The target is a PqqD family protein from Candidatus Thiomargarita nelsonii.

Target sequence: MKTNKPSRKSDILLQEIGNEVFLYDPSKGNLHVLNPTAILVWNQCDGEHTLTEIEENLRENFQVADEIELHSDVIEIVQNFTELGVLSNNEVING

Starting nanobody, numbered sequentially along the chain: QVQLQESGGGLVQAGGSLRLSCAASGSISRGNDMGWYRQAPGKQREFVAISYFRILDYAGSVKGRFTISRDNAKNTVYLQMNSLEPEDTAVYYCNVIREGQRYWGQGTQVTVSA

Co-folded model of the target and the binder:
């Protein structure tokens, strides 16, 4: 069974302002501030990483407070991007 | 809309410890990050630590010395700061991201003397 590989829309930009990072959606004029964890997930939404691979990258780069629920957390993070309308092909396979 | 109240700052000698607390006035879920930034005099505000879902992140300069934790039922985030050094001297700001906006507390001063 193939896993969904989330992919960001090509016109969504990361912008640094005052050492903070924002997603900018020019079609809607929206700015959304991202924390460093969300930035890493966003950068891996390149159409080439499964949710499992994103999870593994998070474990390599951050301290995970509860590994049992990390997969569900990754799903929710990606779903938040989906709800913002910044991902292409936005269905997330239920885990 | 969200009000944040920090506490626990103060003066401490190098090598010492402090524990910061920050309580939010509104309902905060695990999907709203809560964390800490700091600003030394004449510098830009910089990232210290964040708790977002079950994922923790730390600035490299504090990793291994600082521990962030949170109690979502109390809408509170904590920063345990150990092995403090003079370069940790700053105003420490609690923050949360809610609905795409970052909200800040008023800050608590941490001063580490040699």
């Amino acid at each position: 069974m193939k896993t969904n590989k989330p992919s960001r829309k090509s016109d969504i930009l990361l912008q640094e302002i005052g050492n903070e990072v924002f997603l900018y959606d020019p079609s809607k004029g929206n700015l959304h501030v991202l924390n460093p964890t969300a930035i890493l997930v966003w950068n891996q939404c390149d159409g080439e990483h499964t949710l499992t691979e994103i999870e593994e990258n998070l474990r390599e780069n951050f301290q995970v407070a509860d590994e049992i629920e990390l997969h569900s957390d990754v799903i929710e993070i990606v779903q938040n991007f989906t709800e913002l309308g910044v991902l292409s092909n936005n269905e997330v396979i239920n885990g | 809309q969200v009000q944040l109240q920090e506490s626990g700052g103060g003066l401490v000698q190098a090598g010492g410890s402090l524990r910061l607390s920050c309580a939010a006035s509104g309902s905060i879920s695990r999907g709203n990050d809560m964390g800490w930034y700091r600003q030394a005099p004449g510098k830009q505000r910089e990232f210290v630590a964040i708790s977002y879902f079950r994922i923790l992140d730390y600035a490299g300069s504090v990793k291994g010395r600082f521990t962030i934790s949170r109690d979502n039922a109390k809408n509170t985030v904590y920063l345990q700061m150990n092995s403090l050094e003079p370069e940790d001297t700053a105003v420490y700001y609690c923050n949360v991201i809610r609905e795409g906006q970052r909200y800040w507390g008023q800050g608590t001063q941490v001063t580490v003397s040699a």

All structures and outcomes here are computed predictions, and none comes from an assay.

The first design makes two mutations in the binder's CDR2, Phe53→Trp and Leu56→Met. Phe53 rests against Asp73, Glu76 and Ile77 on a target helix, while Leu56 touches target Gln63 and Ala65 and pairs with Gln63 backbone to backbone. The design ranks worse. It yields no reliable pose, so we cannot trace the cause, and the starting sequence remains the current lead.

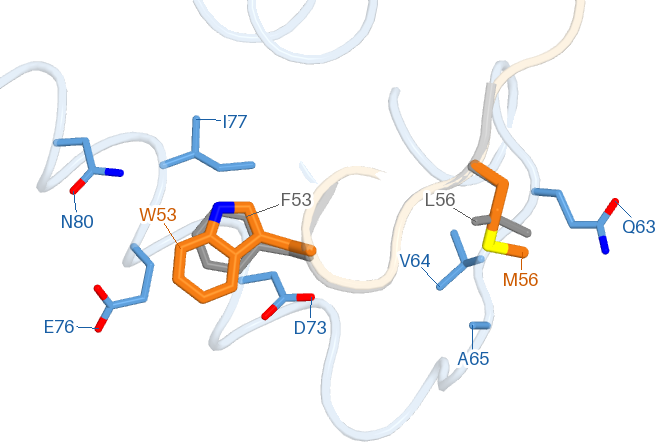
Phe53→Trp and Leu56→Met near target Gln63, Ala65, Asp73 and Ile77, with old side chains gray, new ones orange and target residues blue. In every panel, a dashed line is a polar contact in that particular model; the text goes by what most predictions agree on, which may be fewer bonds.

Next comes Tyr52→Trp, also in CDR2, where the tyrosine lies against target Asn35, Thr37 and Ile77. Predicted binding is about the same. Tryptophan keeps those contacts and adds target Ala38, so the site seems to accept a larger ring without rewarding it. We keep tyrosine.

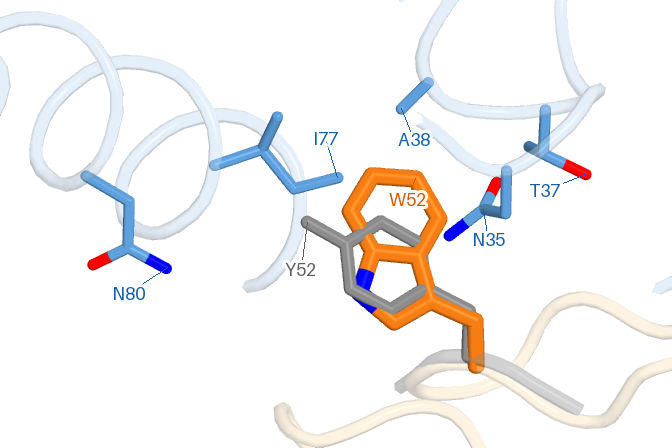
Tyr52→Trp with target Asn35, Thr37, Ala38 and Ile77.

Phe53→Tyr adds a hydroxyl to the ring lying on target Asp73, Glu76 and Ile77. This ranks better and becomes the current lead. The packing is preserved, and the hydroxyl hydrogen-bonds to target Asn80. That bond may explain the gain, although binder Arg54 also rearranges its contacts and binder Asp33 loses a hydrogen bond.

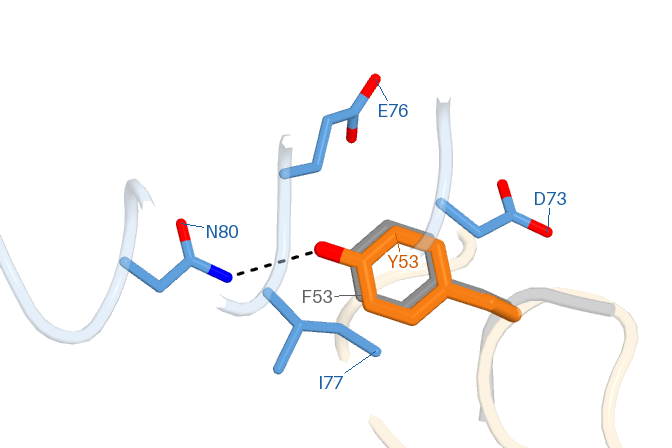
Phe53→Tyr with target Asp73, Glu76, Ile77 and Asn80.

Now take Tyr53→Met with Tyr58→Met. Tyr53 holds the target helix and its Asn80, and Tyr58, further along CDR2, touches target Gln63. Predicted binding is weaker, and we drop both. Met53 still meets the helix but loses the hydrogen bond, while Met58 only grazes Gln63. A flexible chain may be a poor substitute for a flat ring at either site.

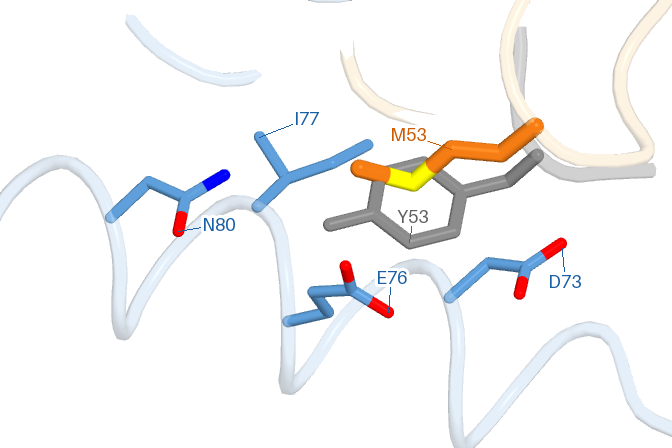
Tyr53→Met with target Asp73, Glu76, Ile77 and Asn80.

Asp33→Gly, in CDR1, is paired with Tyr52→Lys. Both original residues touch target Asn35, and Tyr52 also covers target Thr37, Ala38 and Ile77. The pair ranks far worse and is discarded. No dependable pose emerges. Lysine may put a charge where a ring is needed, or glycine may loosen the loop.

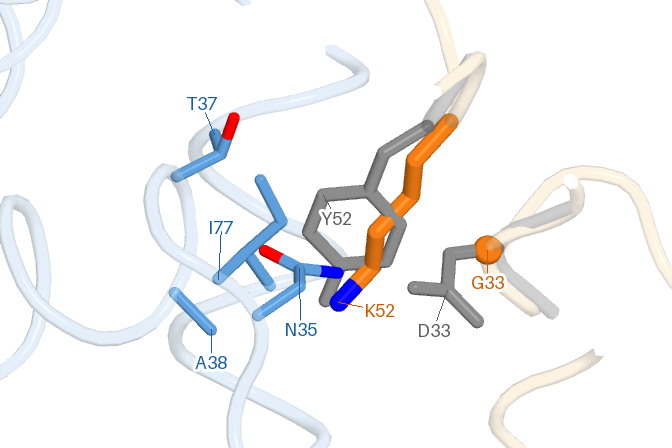
Asp33→Gly and Tyr52→Lys, overlaid on the earlier pose, with target Asn35, Thr37, Ala38 and Ile77.

The next design combines Asp33→Glu with Gly100→Asp in CDR3. Asp33 touches target Asn35, and Gly100 makes a backbone-to-backbone hydrogen bond with Val33 on a target strand. It ranks worse, so the current lead stands. Glu33 hydrogen-bonds to Asn35, and Asp100 touches target His32 and bonds to the Val33 backbone. But the original backbone pairing is gone, and binder Ile50 and Ile97 leave Asn35, losses that may outweigh the gains.

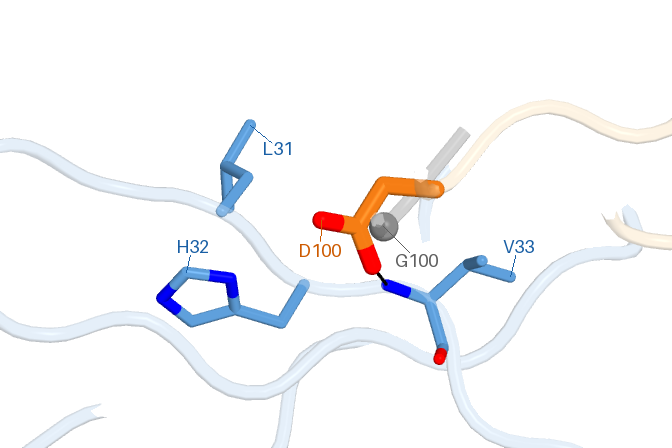
Gly100→Asp with target Leu31, His32 and Val33.

Consider Asp33→Leu with Ile55→Asn. Asp33 sits by target Asn35, while Ile55, in CDR2, nestles among target Thr37, Leu58, Phe62, Val64 and Leu70. Predicted binding is far weaker, and neither mutation is kept. The model cannot place this binder with confidence. Putting a polar amide in such a hydrophobic pocket is a plausible cause, though Leu33 may contribute.

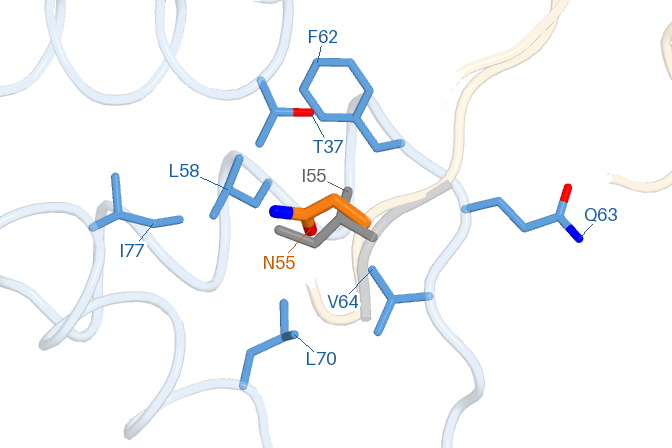
Ile55→Asn, overlaid on the earlier pose, with target Thr37, Leu58, Phe62, Val64 and Leu70.

Arg54→Thr arrives with Gln101→Arg. Arg54 touches target Ile68, hydrogen-bonds to target Ser72 and the Glu69 backbone, and forms a salt bridge with target Asp73. Gln101, in CDR3, only brushes target Val33. This design ranks far better and is now the current lead.

Thr54 hydrogen-bonds to the backbone of target Ala65 and Asp66, bonds through its own backbone to Asp73, and fits against Glu69, Asp73 and the target's Leu70. Binder Tyr53 gains a hydrogen bond to target Glu76, which binder Arg30 releases, and binder Asp33 regains its bond to target Asn35. Arg101 still hardly meets Val33. The contacts suggest that a compact residue seats CDR2 more snugly, but extra positive charge at 101 could also help against this acidic target.

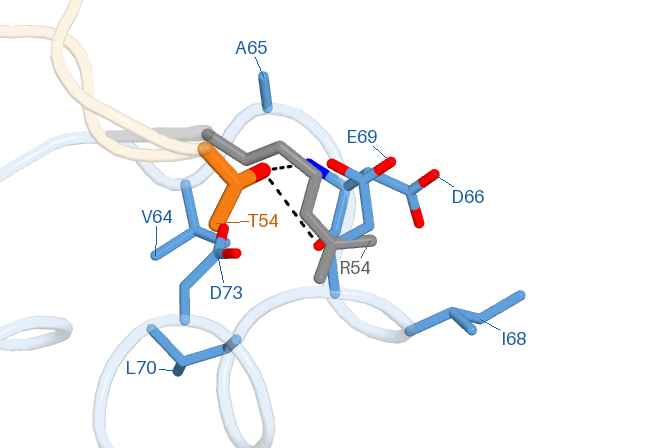
Arg54→Thr with target Ala65, Asp66, Glu69, Leu70 and Asp73.

We turn to Tyr53→His with Arg101→Trp. Tyr53 now hydrogen-bonds to target Glu76 and Asn80, and Arg101 skims target Val33. The ranking is essentially unchanged, as is the current lead. His53 keeps the helix packing and bonds to target Asp73 instead, while Trp101 reaches target Phe22. Both may be tolerated, or their effects may cancel.

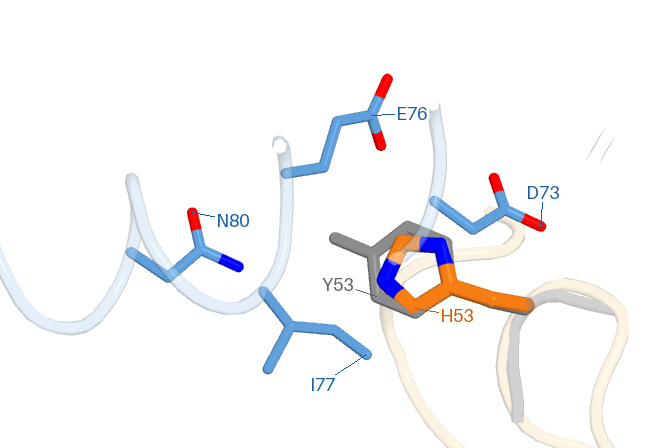
Tyr53→His with target Asp73, Glu76, Ile77 and Asn80.

Tyr52→Leu and Thr54→Ile come together. Tyr52 touches target Asn35, Thr37 and Ile77, and Thr54 bonds to the target loop at Ala65 and Asp66. The result is far weaker predicted binding, so we keep neither. Leu52 loses Asn35, Ile54 loses the hydrogen bond to Asp66, and binder Tyr53 lets go of target Asn80. Purely hydrocarbon side chains may fit these partly polar sites poorly.

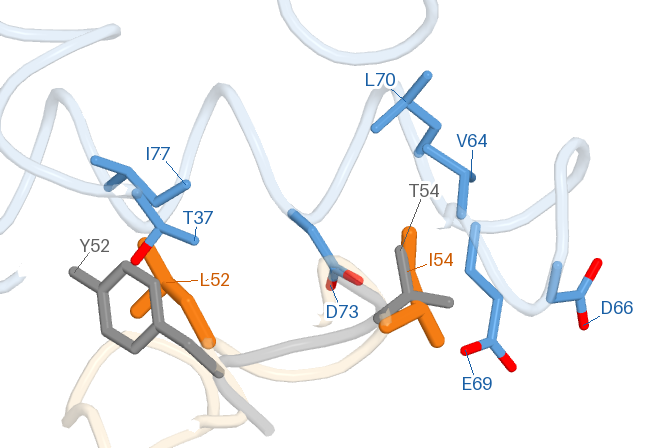
Tyr52→Leu and Thr54→Ile with target Thr37, Asp66, Glu69, Leu70 and Ile77.

In CDR3, Arg102→Trp replaces a residue that forms a salt bridge with target Glu20. It ranks worse, and arginine stays. Tryptophan hydrogen-bonds to Glu20 and touches target Val33, but the charge pair disappears, as does binder Gly100's backbone bond to Val33. The added packing apparently cannot cover those losses.

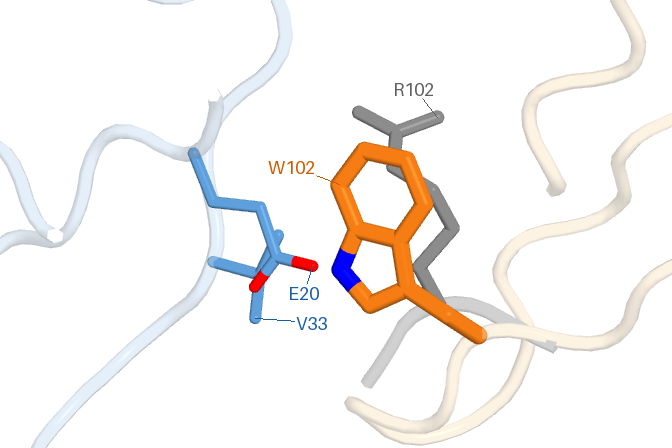
Arg102→Trp with target Glu20 and Val33.

Tyr53→Phe removes the hydroxyl that bonds to target Glu76 and Asn80. Predicted binding holds about level, and the current lead keeps tyrosine. Phenylalanine retains the helix packing without either bond. The hydroxyl helped earlier, so its value seems to depend on context, perhaps mattering less once Thr54 anchors the loop.

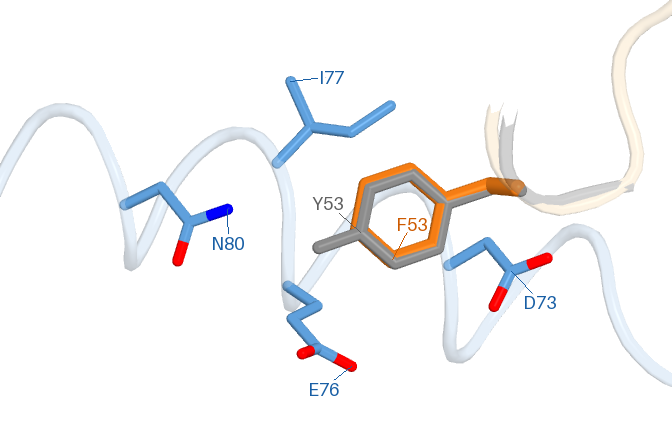
Tyr53→Phe with target Asp73, Glu76, Ile77 and Asn80.

Next are Arg30→Phe and Leu56→His. Arg30, in CDR1, forms a salt bridge with target Asp73, and Leu56 lies along target Gln63 and Ala65. This ranks far worse and is set aside. Phenylalanine cannot supply the salt bridge, and histidine may suit the target loop poorly, but without a trustworthy pose we cannot divide the blame.

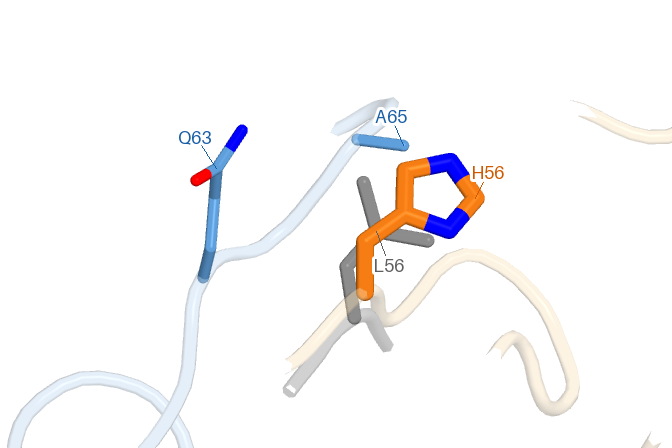
Leu56→His, overlaid on the earlier pose, with target Gln63 and Ala65.

Thr54→Phe changes only the residue tucked between target Asp66, Glu69, Leu70 and Asp73. Predicted binding is far weaker, so threonine stays. Phe54 keeps its own backbone bonds but loses the hydrogen bond to Asp66 and the packing against Leu70 and Asp73. Binder Ile55 also leaves target Leu58, suggesting that the rigid ring keeps CDR2 from settling in.

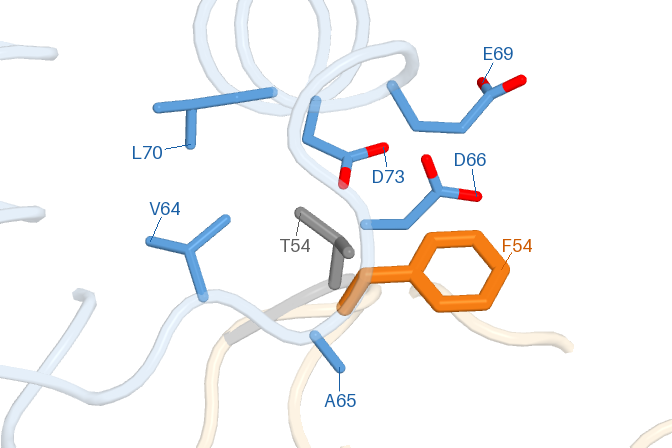
Thr54→Phe with target Ala65, Asp66, Glu69, Leu70 and Asp73.

Asp33→Glu returns, this time with Tyr58→Ile. Asp33 hydrogen-bonds to target Asn35, and Tyr58 now makes only glancing contact with target Gln63. The design ranks about even, and neither mutation is adopted. Both new residues reproduce the old contacts. Since Glu33 appears tolerated here, Asp100 is the likelier cause of the earlier setback.

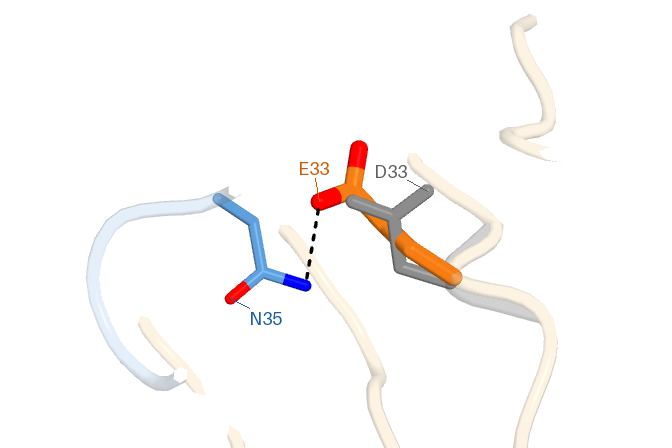
Asp33→Glu with target Asn35.

Tyr53→Ile swaps the ring on target Asp73, Glu76, Ile77 and Asn80 for a branched chain. It ranks far worse, and tyrosine remains. Isoleucine reaches only Asp73 and Ile77, and binder Ile55 again loses target Leu58. Given that phenylalanine manages without the hydrogen bonds, the missing flat ring is probably what matters.

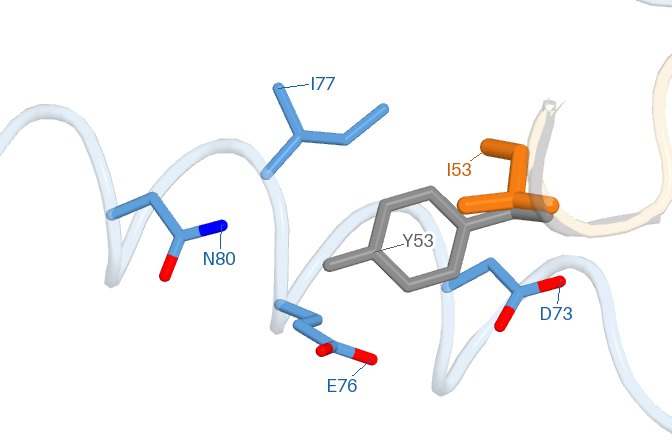
Tyr53→Ile with target Asp73, Glu76, Ile77 and Asn80.

Now we pair Asp33→Ala with Gly100→Ser. Asp33 bonds to target Asn35, and Gly100 pairs with the backbone of target Val33. Predicted binding is stronger, making this the current lead. Ala33 still touches Asn35, without the hydrogen bond. Ser100 preserves the backbone pairing, unlike aspartate, and also touches and hydrogen-bonds to target His32. Either that contact or shedding a negative charge near an acidic target could account for the gain.

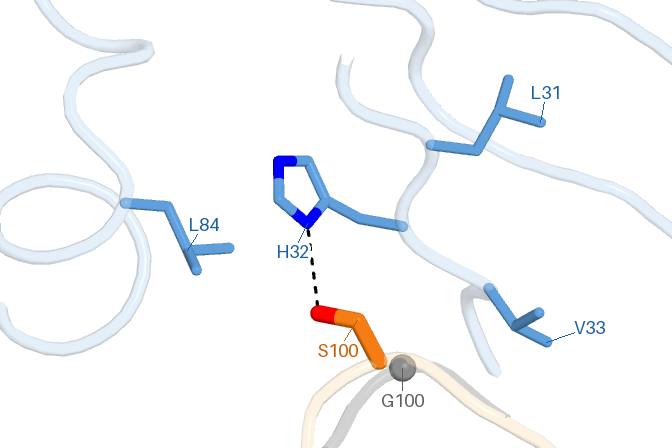
Gly100→Ser with target Leu31, His32, Val33 and Leu84.

Tyr52→Trp is then combined with Ser100→Gly. Tyr52 covers target Asn35, Thr37, Ala38 and Ile77, while Ser100 engages target His32 and Val33. There is no clear change in rank, so the current lead holds. Trp52 meets the same residues, and Gly100 keeps the backbone bond but loses His32. This hints that Ala33 contributed to the previous gain, though tryptophan could be masking a loss.

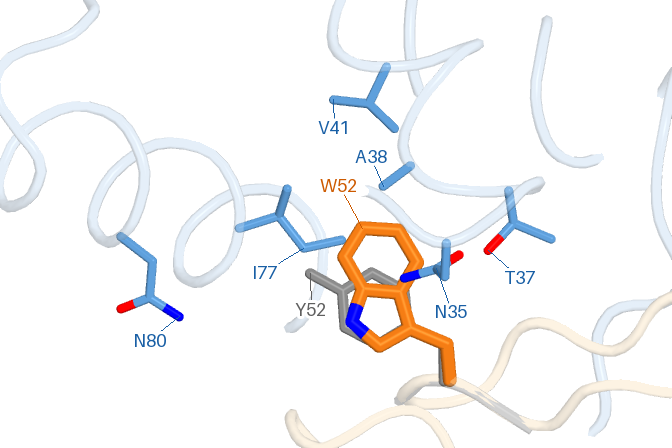
Tyr52→Trp with target Asn35, Thr37, Ala38 and Ile77.

Take Ile55→Gln with Tyr58→Leu. Ile55 fills the pocket of target Thr37, Leu58, Phe62 and Leu70, and Tyr58 brushes target Gln63. Predicted binding falls far below the current lead's, and both are dropped. The pose shifts: Gln55 holds only Phe62, binder Leu58 has no lasting contact, and binder Arg30 loses its salt bridge to target Asp73 as CDR1 finds other hydrogen bonds. As with asparagine, an amide seems unable to anchor this pocket, though neither was tested alone.

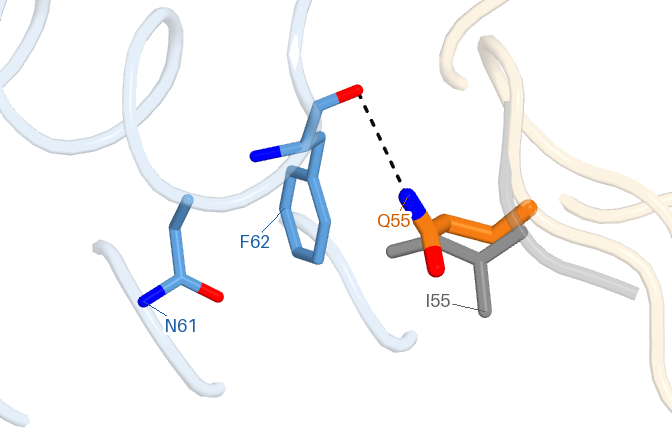
Ile55→Gln, with the old binder overlaid on the new pose, beside target Asn61 and Phe62.

The best design overall carries Asp33→Ala, Phe53→Tyr, Arg54→Thr, Gly100→Ser and Gln101→Arg. It ranks far better than the start, and its interface is predicted with confidence.

Final sequence: QVQLQESGGGLVQAGGSLRLSCAASGSISRGNAMGWYRQAPGKQREFVAISYYTILDYAGSVKGRFTISRDNAKNTVYLQMNSLEPEDTAVYYCNVIRESRRYWGQGTQVTVSA

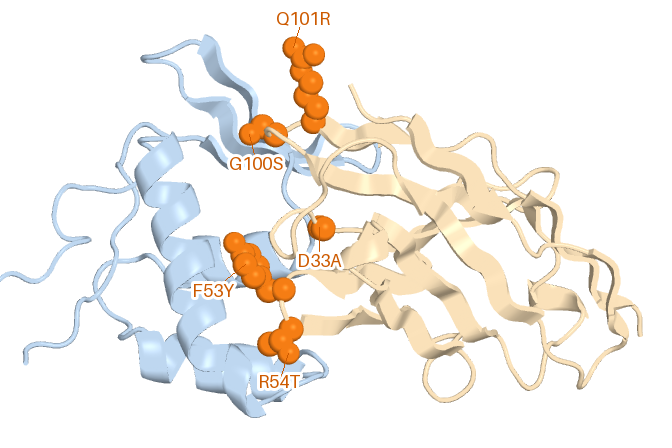
The final complex, with the target pale blue, the binder pale orange and the side chains that differ from the start as orange spheres.

So what does this target want? The predictions favor a binder anchored by CDR2. That means an aromatic ring at 52 over target Asn35, Thr37 and Ile77, another at 53 against the target's Asp73 helix, compact, polar threonine at 54 beside the target's Asp66 loop, and hydrophobic isoleucine at 55 in the pocket of target Leu58, Phe62 and Leu70. Leucine at 56 is the cautious choice, since its replacements appeared only in pairs that ranked worse.

Around that core, the predictions favor arginine at 102 for target Glu20 and, less certainly, at 30 for target Asp73. Small, neutral residues suit 33 and 100, with the backbone at 100 paired to target Val33, while 58 and 101 look more permissive. They argue against bulky hydrophobic residues at 54 and non-aromatic ones at 53. On the softer evidence of paired mutations, they also discourage amides at 55, aspartate at 100 and giving up the ring at 52.